The target is a bacterial NUDIX hydrolase.

Target sequence: MSLPVRFNIRVYGLLINRKRELLIVHESINDFHFTKFPGGGMELGEGTIDCLKREFREELKLNIEVGEHFYTTDFYQPSAFKANDQLVSIYYFVHAEKEHDSFADHTEESESKVATMKFEWVPLDSLSKDMLTFPIDKIVCDQLLKSLN

Starting minibinder sequence: MPVKDMTVEEMEERLLELLNAMKENGQDEATADELEDFLEEAAAVLKARGEEDPEIRRLIRIIGRMQDFLDQVIRN

The two are predicted to dock like this:
Amino acid sequence: MSLPVRFNIRVYGLLINRKRELLIVHESINDFHFTKFPGGGMELGEGTIDCLKREFREELKLNIEVGEHFYTTDFYQPSAFKANDQLVSIYYFVHAEKEHDSFADHTEESESKVATMKFEWVPLDSLSKDMLTFPIDKIVCDQLLKSLN
Amino acid sequence: MPVKDMTVEEMEERLLELLNAMKENGQDEATADELEDFLEEAAAVLKARGEEDPEIRRLIRIIGRMQDFLDQVIRN
């Protein structure tokens, strides 16, 4: 397996409301289902904070303030299928300018319903890493719960 | 058909074909490679056509979310 040739930087937001509930996202693309924190890939020409603000505007139609940095992956993480990319995942606390009880589901407007995005507030007392699909998010979830105790 | 010659609808149809193949074949390296190559090329083509078009933006977002999924399905 050859070494990766580029970095893939992902940025995610930990949004906790006044009821001590954390926002997670249930995504479906065709029959692939996964649950993660809101966020996405950093594009050339933006920094991590700009990236996160853009992702929240695009996905949740929400203007956020980006708070304290929480976690950056500190281990080598190549793609499982293709060794061209090396991942770095960065997590910040974020704050909404207004409290929101719910966000509208996103269903792409096609007859096949190729992709959906649904948001859920999860009480911190009920939060478990097993609710999240990806290994990195599970690590962050465990670290978050430890930091709040 | 080269991705640069596809309409948005043809790209979406192709994406669905590749996603179905990946679901059925699981960890098949050839299927995953083909999907990743398509995702990269389609994103580049769509961005070159202009993100002002809502249909182009929609497909770019779907592609990005699928790329996020593929990058993060890693077993330790």

All structures here are generated by a model, and all effects on binding are predicted by scoring them rather than measured.

The first trial combines F69R and L70Y in binder helix 3, and the variant is inferior by the score. The binder's Phe69 rests against the target's Phe32, Phe34 and Phe134, while its neighbour Leu70 has no lasting contact. After the edits, the model cannot place the binder reliably. A charge probably suits those aromatic rings poorly, though either edit could be responsible. The starting design remains the template, the best design so far and the basis for the next trial.

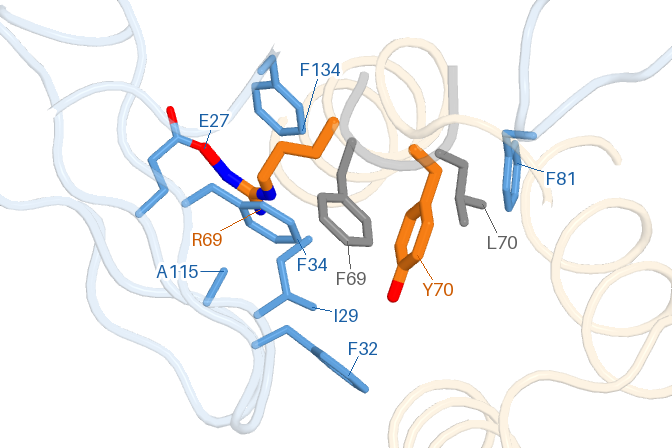
F69R and L70Y, with old side chains in gray, new ones in orange, and target residues including Phe32, Phe34 and Phe134 in blue. Throughout, dashed lines are the polar contacts of just the one model drawn; only those that persist from model to model count as bonds in the text.

L19R, in helix 1, makes the design less likely to bind, by the model. The binder's Leu19 lies against the target's Asn30 and Phe32, and the arginine variant has no dependable placement. The ring of target Phe32 seems to prefer a nonpolar neighbour, so leucine stays.

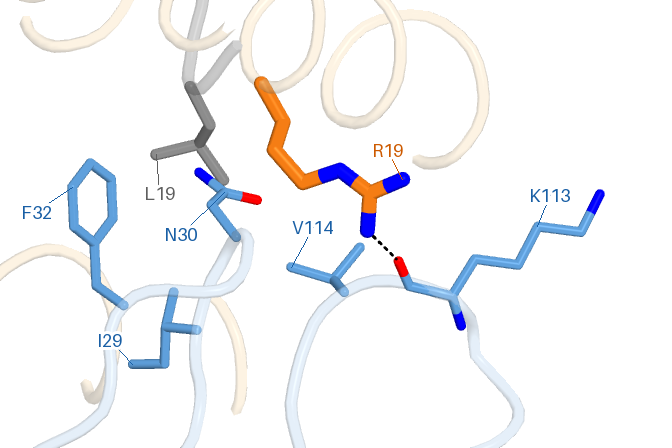
L19R beside target residues Ile29, Asn30 and Phe32.

With R65G in helix 3, the design is about level with the template by the score, and the edit is not kept. The binder's Arg65 contacts the target's Met117 and forms a salt bridge with its Glu27. Glycine only grazes target Glu27, Ile29 and Phe34. The bridge may contribute little overall, as often happens when charged groups must give up water to pair.

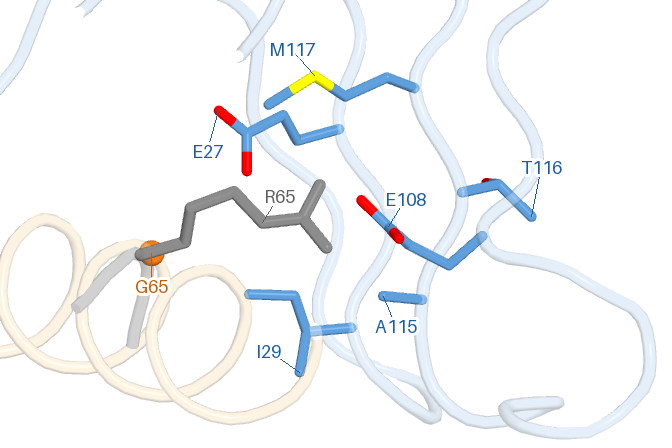
R65G with target residues Glu27, Glu108 and Met117.

Next come L16H in helix 1 and I62F in helix 3, a pair that is inferior by the score and is dropped. In the template, binder Leu16 meets target Asn30 and Val114, and binder Ile62 meets target Glu108 and Ala115. The edited complex is too uncertain to interpret. Histidine may be too polar or phenylalanine too bulky, but the trial cannot separate them.

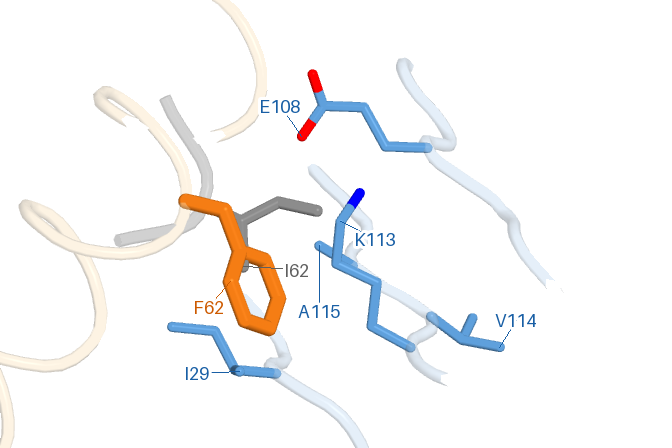
I62F near target residues Glu108, Val114 and Ala115.

R61A leaves the design about as likely to bind, by the model. Neither arginine nor alanine at this helix 3 position keeps in contact with the target, which fits the lack of effect. The template is unchanged.

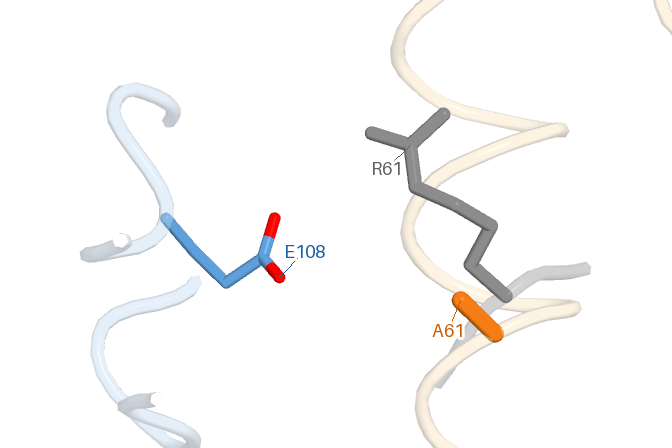
R61A and the target's Glu108.

The charge reversal E9K, in helix 1, is superior by the score and enters the template. Neither side chain has a consistent target partner here, so direct contacts do not explain the gain. Elsewhere, the binder's Arg65 acquires a hydrogen bond to the backbone of the target's Thr116. A small shift in the complex or a longer-range electrostatic effect is possible.

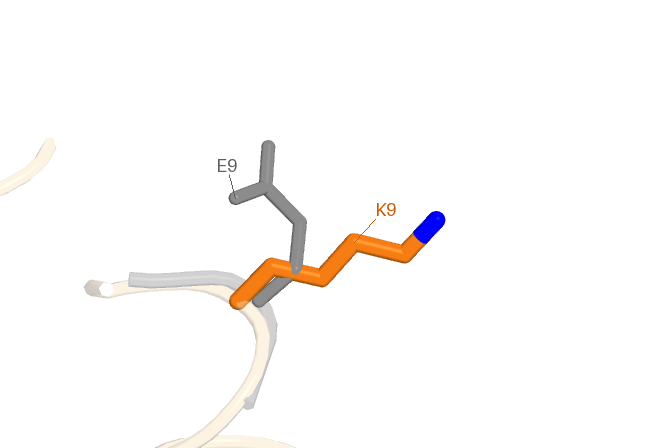
E9K, with no target residue close enough to be drawn.

Making E12Q in helix 1 together with F69I in helix 3 yields a design less likely to bind, by the model. The binder's Glu12 hydrogen-bonds to target Ser112 and touches target Val114, and glutamine holds neither contact. Binder Ile69 retains the target's Phe34 and Phe134 and reaches its Glu27 and Ile29, but loses its Phe32, as does binder Met66. The cost could lie at either site, and neither edit is kept.

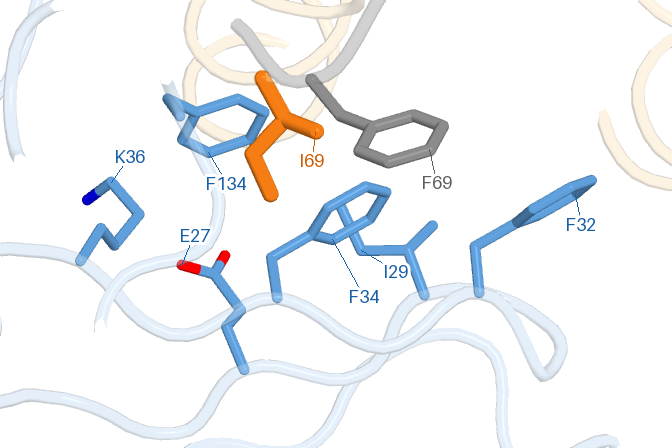
F69I among target residues Ile29, Phe32, Phe34 and Phe134.

F69L, made alone, is also inferior by the score. Binder Leu69 contacts the target's Glu27, Ile29, Phe34, Lys36 and Phe134, yet target Phe32 again loses touch with binder positions 66 and 69. Hydrophobicity alone therefore appears insufficient. A flat aromatic ring probably fits this group of phenylalanines better than a branched chain does, and the template keeps Phe69.

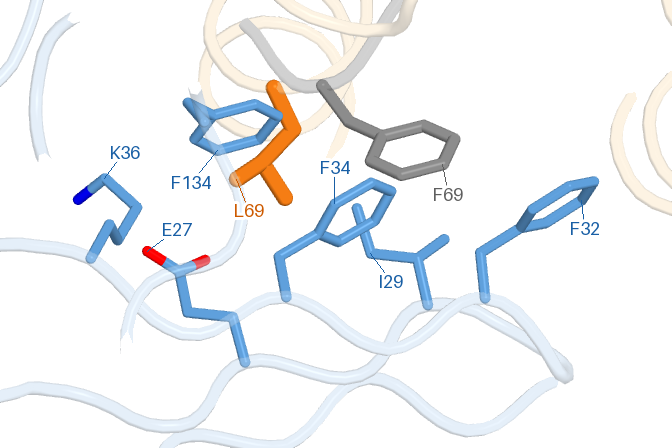
F69L with target residues Phe32, Phe34, Lys36 and Phe134.

Two helix 3 edits, M66Y and Q72F, leave the design far less likely to bind, by the model. The template's Met66 sits against target Ile29 and Phe32, while its Gln72 hydrogen-bonds to target Tyr12 and touches target Phe134. The variant finds no convincing position on the target. Phenylalanine cannot supply that hydrogen bond, and tyrosine may crowd a space that suits flexible methionine. Either could matter, and both are discarded.

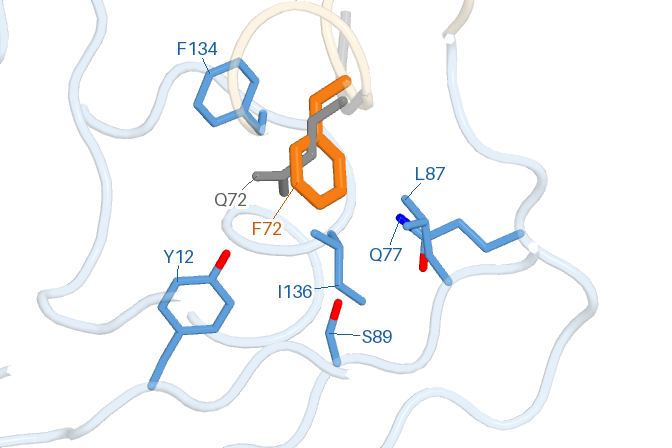
Q72F near target residues Tyr12, Leu87 and Phe134.

By the score, I62Q is inferior to the template. The helix 3 isoleucine makes a nonpolar contact with the target's Ala115, which glutamine trades for hydrogen bonds to target Glu108 and Lys113. Meanwhile, the hydrogen bonds from binder Asn20 to target Asn30 and from binder Arg65 to target Thr116 disappear. The new polar contacts apparently do not repay these losses, so isoleucine stays.

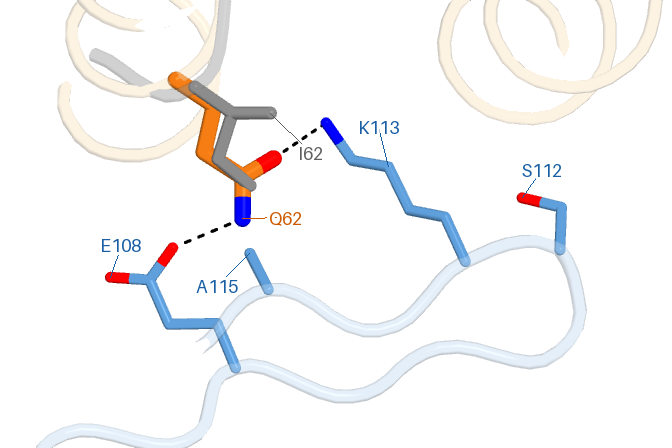
I62Q beside target residues Glu108, Lys113 and Ala115.

In helix 2, E36I makes the design more likely to bind, by the model, and is carried forward. Both side chains lie against the target's Phe81 and Lys82, but isoleucine is plausibly a better match for an aromatic ring and the hydrocarbon stem of a lysine. Target Phe81 also gains a contact with binder Val73 and a backbone-to-backbone hydrogen bond with binder Leu70, suggesting that this target loop settles more closely against the binder.

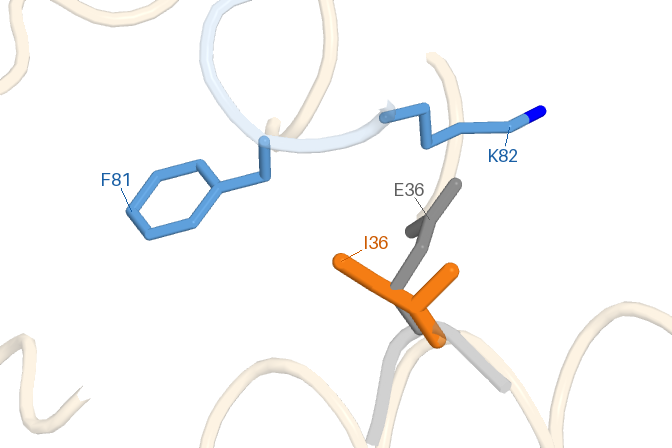
E36I with the target's Phe81 and Lys82.

The combination of K9N in helix 1 and Q72W in helix 3 is far inferior by the score and is set aside. In the current template, Lys9 forms a salt bridge with target Glu111, which asparagine loses. Binder Trp72 spreads across the target's Gln77, Leu87, Phe134 and Ile136 but lacks glutamine's hydrogen bond to target Tyr12. Each edit removes a polar interaction, so this trial alone cannot apportion the cost.

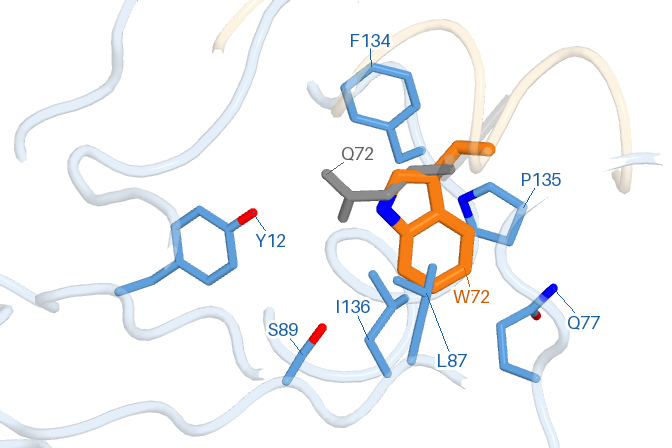
Q72W among target residues Tyr12, Gln77, Leu87 and Ile136.

Q72W by itself is far inferior by the score too, so it needs no accompanying edit to cause a large drop. The tryptophan touches target Gln77, Leu87, Phe134, Pro135 and Ile136, again without the bond to target Tyr12. Binder Met22 and Leu70 also lose their hold on target Phe81. The position seems to need glutamine's modest size, its hydrogen bond, or both, and the template retains it.

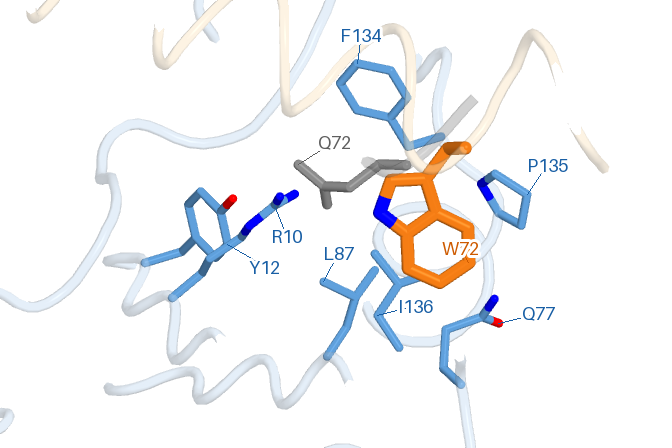
Q72W with target residues Tyr12, Phe134, Pro135 and Ile136.

D68E lengthens a helix 3 side chain by one carbon, and the result is more likely to bind, by the model. The aspartate forms a salt bridge with the target's Arg10. Glutamate still touches that arginine, but pairs with target Lys36 and hydrogen-bonds to target Tyr12. The extra reach seems to outweigh an approach to the target's negatively charged Glu27. This variant becomes the template.

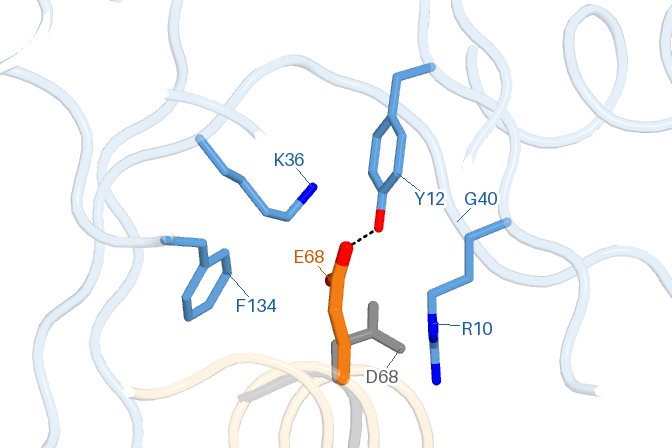
D68E beside target residues Arg10, Tyr12 and Lys36.

With M66D in helix 3 and V73Y in the following loop, the design is far less likely to bind, by the model. The template's Met66 contacts target Ile29 and Phe32, and its Val73 contacts target Phe81. No trustworthy arrangement emerges for the variant. A carboxylate against nonpolar residues is a plausible cause, although the larger tyrosine could also interfere. Neither edit is adopted.

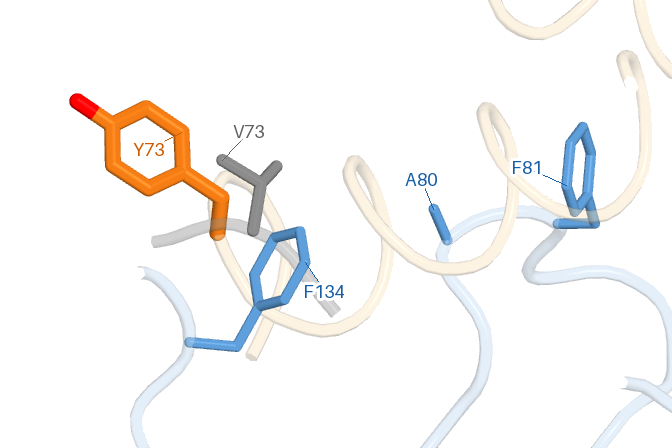
V73Y near target residues Ala80, Phe81 and Phe134.

Pairing M22F in helix 1 with I74P in the terminal loop proves superior by the score, and both join the template. Binder Phe22 keeps methionine's partners, target Phe32 and Phe81, and binder Pro74 keeps isoleucine's, target Pro135. The binder's Asp71 gains contact with target Lys82, while its Glu12 loosens from target Ser112 and Val114 and its Gln27 leaves target Phe81. Better aromatic packing or a stiffer loop could explain the gain, but neither edit can be credited alone.

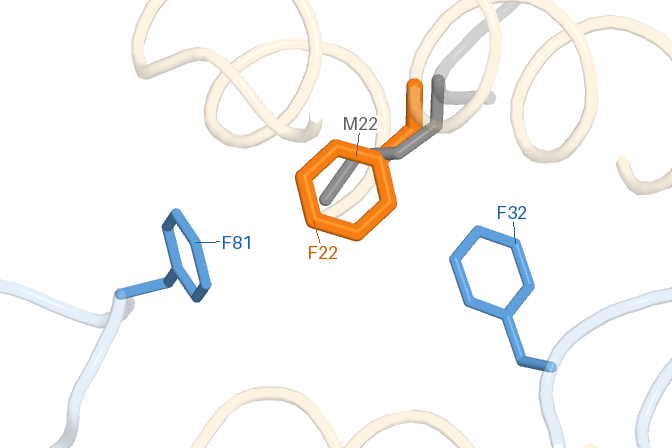
M22F with the target's Phe32 and Phe81.

E12R, in helix 1, is roughly equal to the template by the score and is not carried forward. The binder's Glu12 now only brushes the target's Ser110 and Ser112, and arginine finds no regular partner. Charge seems to matter little at this loosely engaged position.

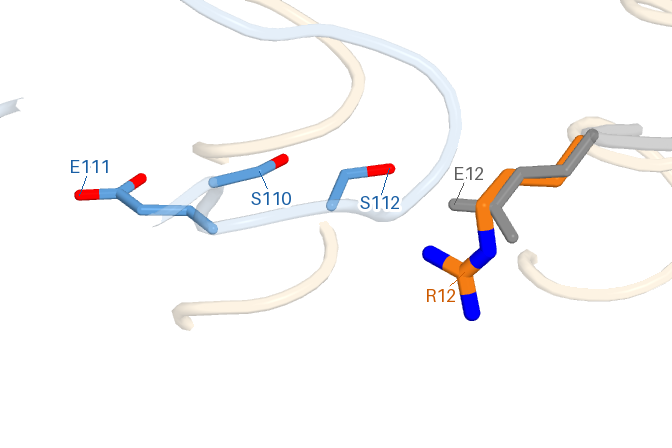
E12R near target residues Ser110, Glu111 and Ser112.

The best design in the series carries E9K, M22F, E36I, D68E and I74P. It is far superior to the starting design by the score, and its interface is predicted with confidence.

Final sequence: MPVKDMTVKEMEERLLELLNAFKENGQDEATADELIDFLEEAAAVLKARGEEDPEIRRLIRIIGRMQEFLDQVPRN

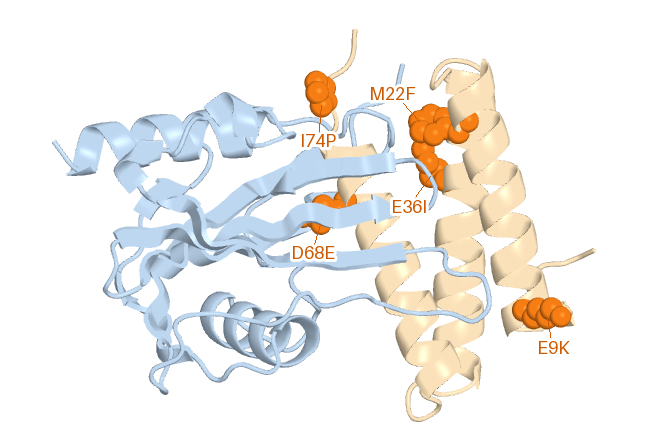
The whole final complex, with the target in pale blue, the binder in pale orange, and side chains that differ from the start as orange spheres.

Against this target, the predictions favor a nonpolar binder surface fitted to a group of phenylalanines. The binder's Phe69 meets target Phe32 and Phe34, and an aromatic ring is preferred there. Binder Leu19 and Met66 also cover target Phe32, while binder Phe22 spans it and target Phe81. A hydrophobic Ile36 on the binder suits target Phe81 and Lys82, and its Ile62 suits target Ala115. The binder's Phe22 and Pro74 are supported only as a pair, and its Lys9 is favored for less certain reasons.

On the polar side, the predictions favor suitable length and hydrogen bonding: glutamate at binder position 68 to reach target Lys36 and Tyr12, and glutamine at position 72 to bond with the same tyrosine. Binder Asp71, never varied, adds modelled salt bridges to target Arg10 and Lys82. Binder positions 12, 61 and 65 tolerate the single edits tried. The changes to avoid are a large aromatic at 72, arginine at 19, glutamine at 62 and loss of the ring at 69, with paired edits also cautioning against charge at 66 or 69.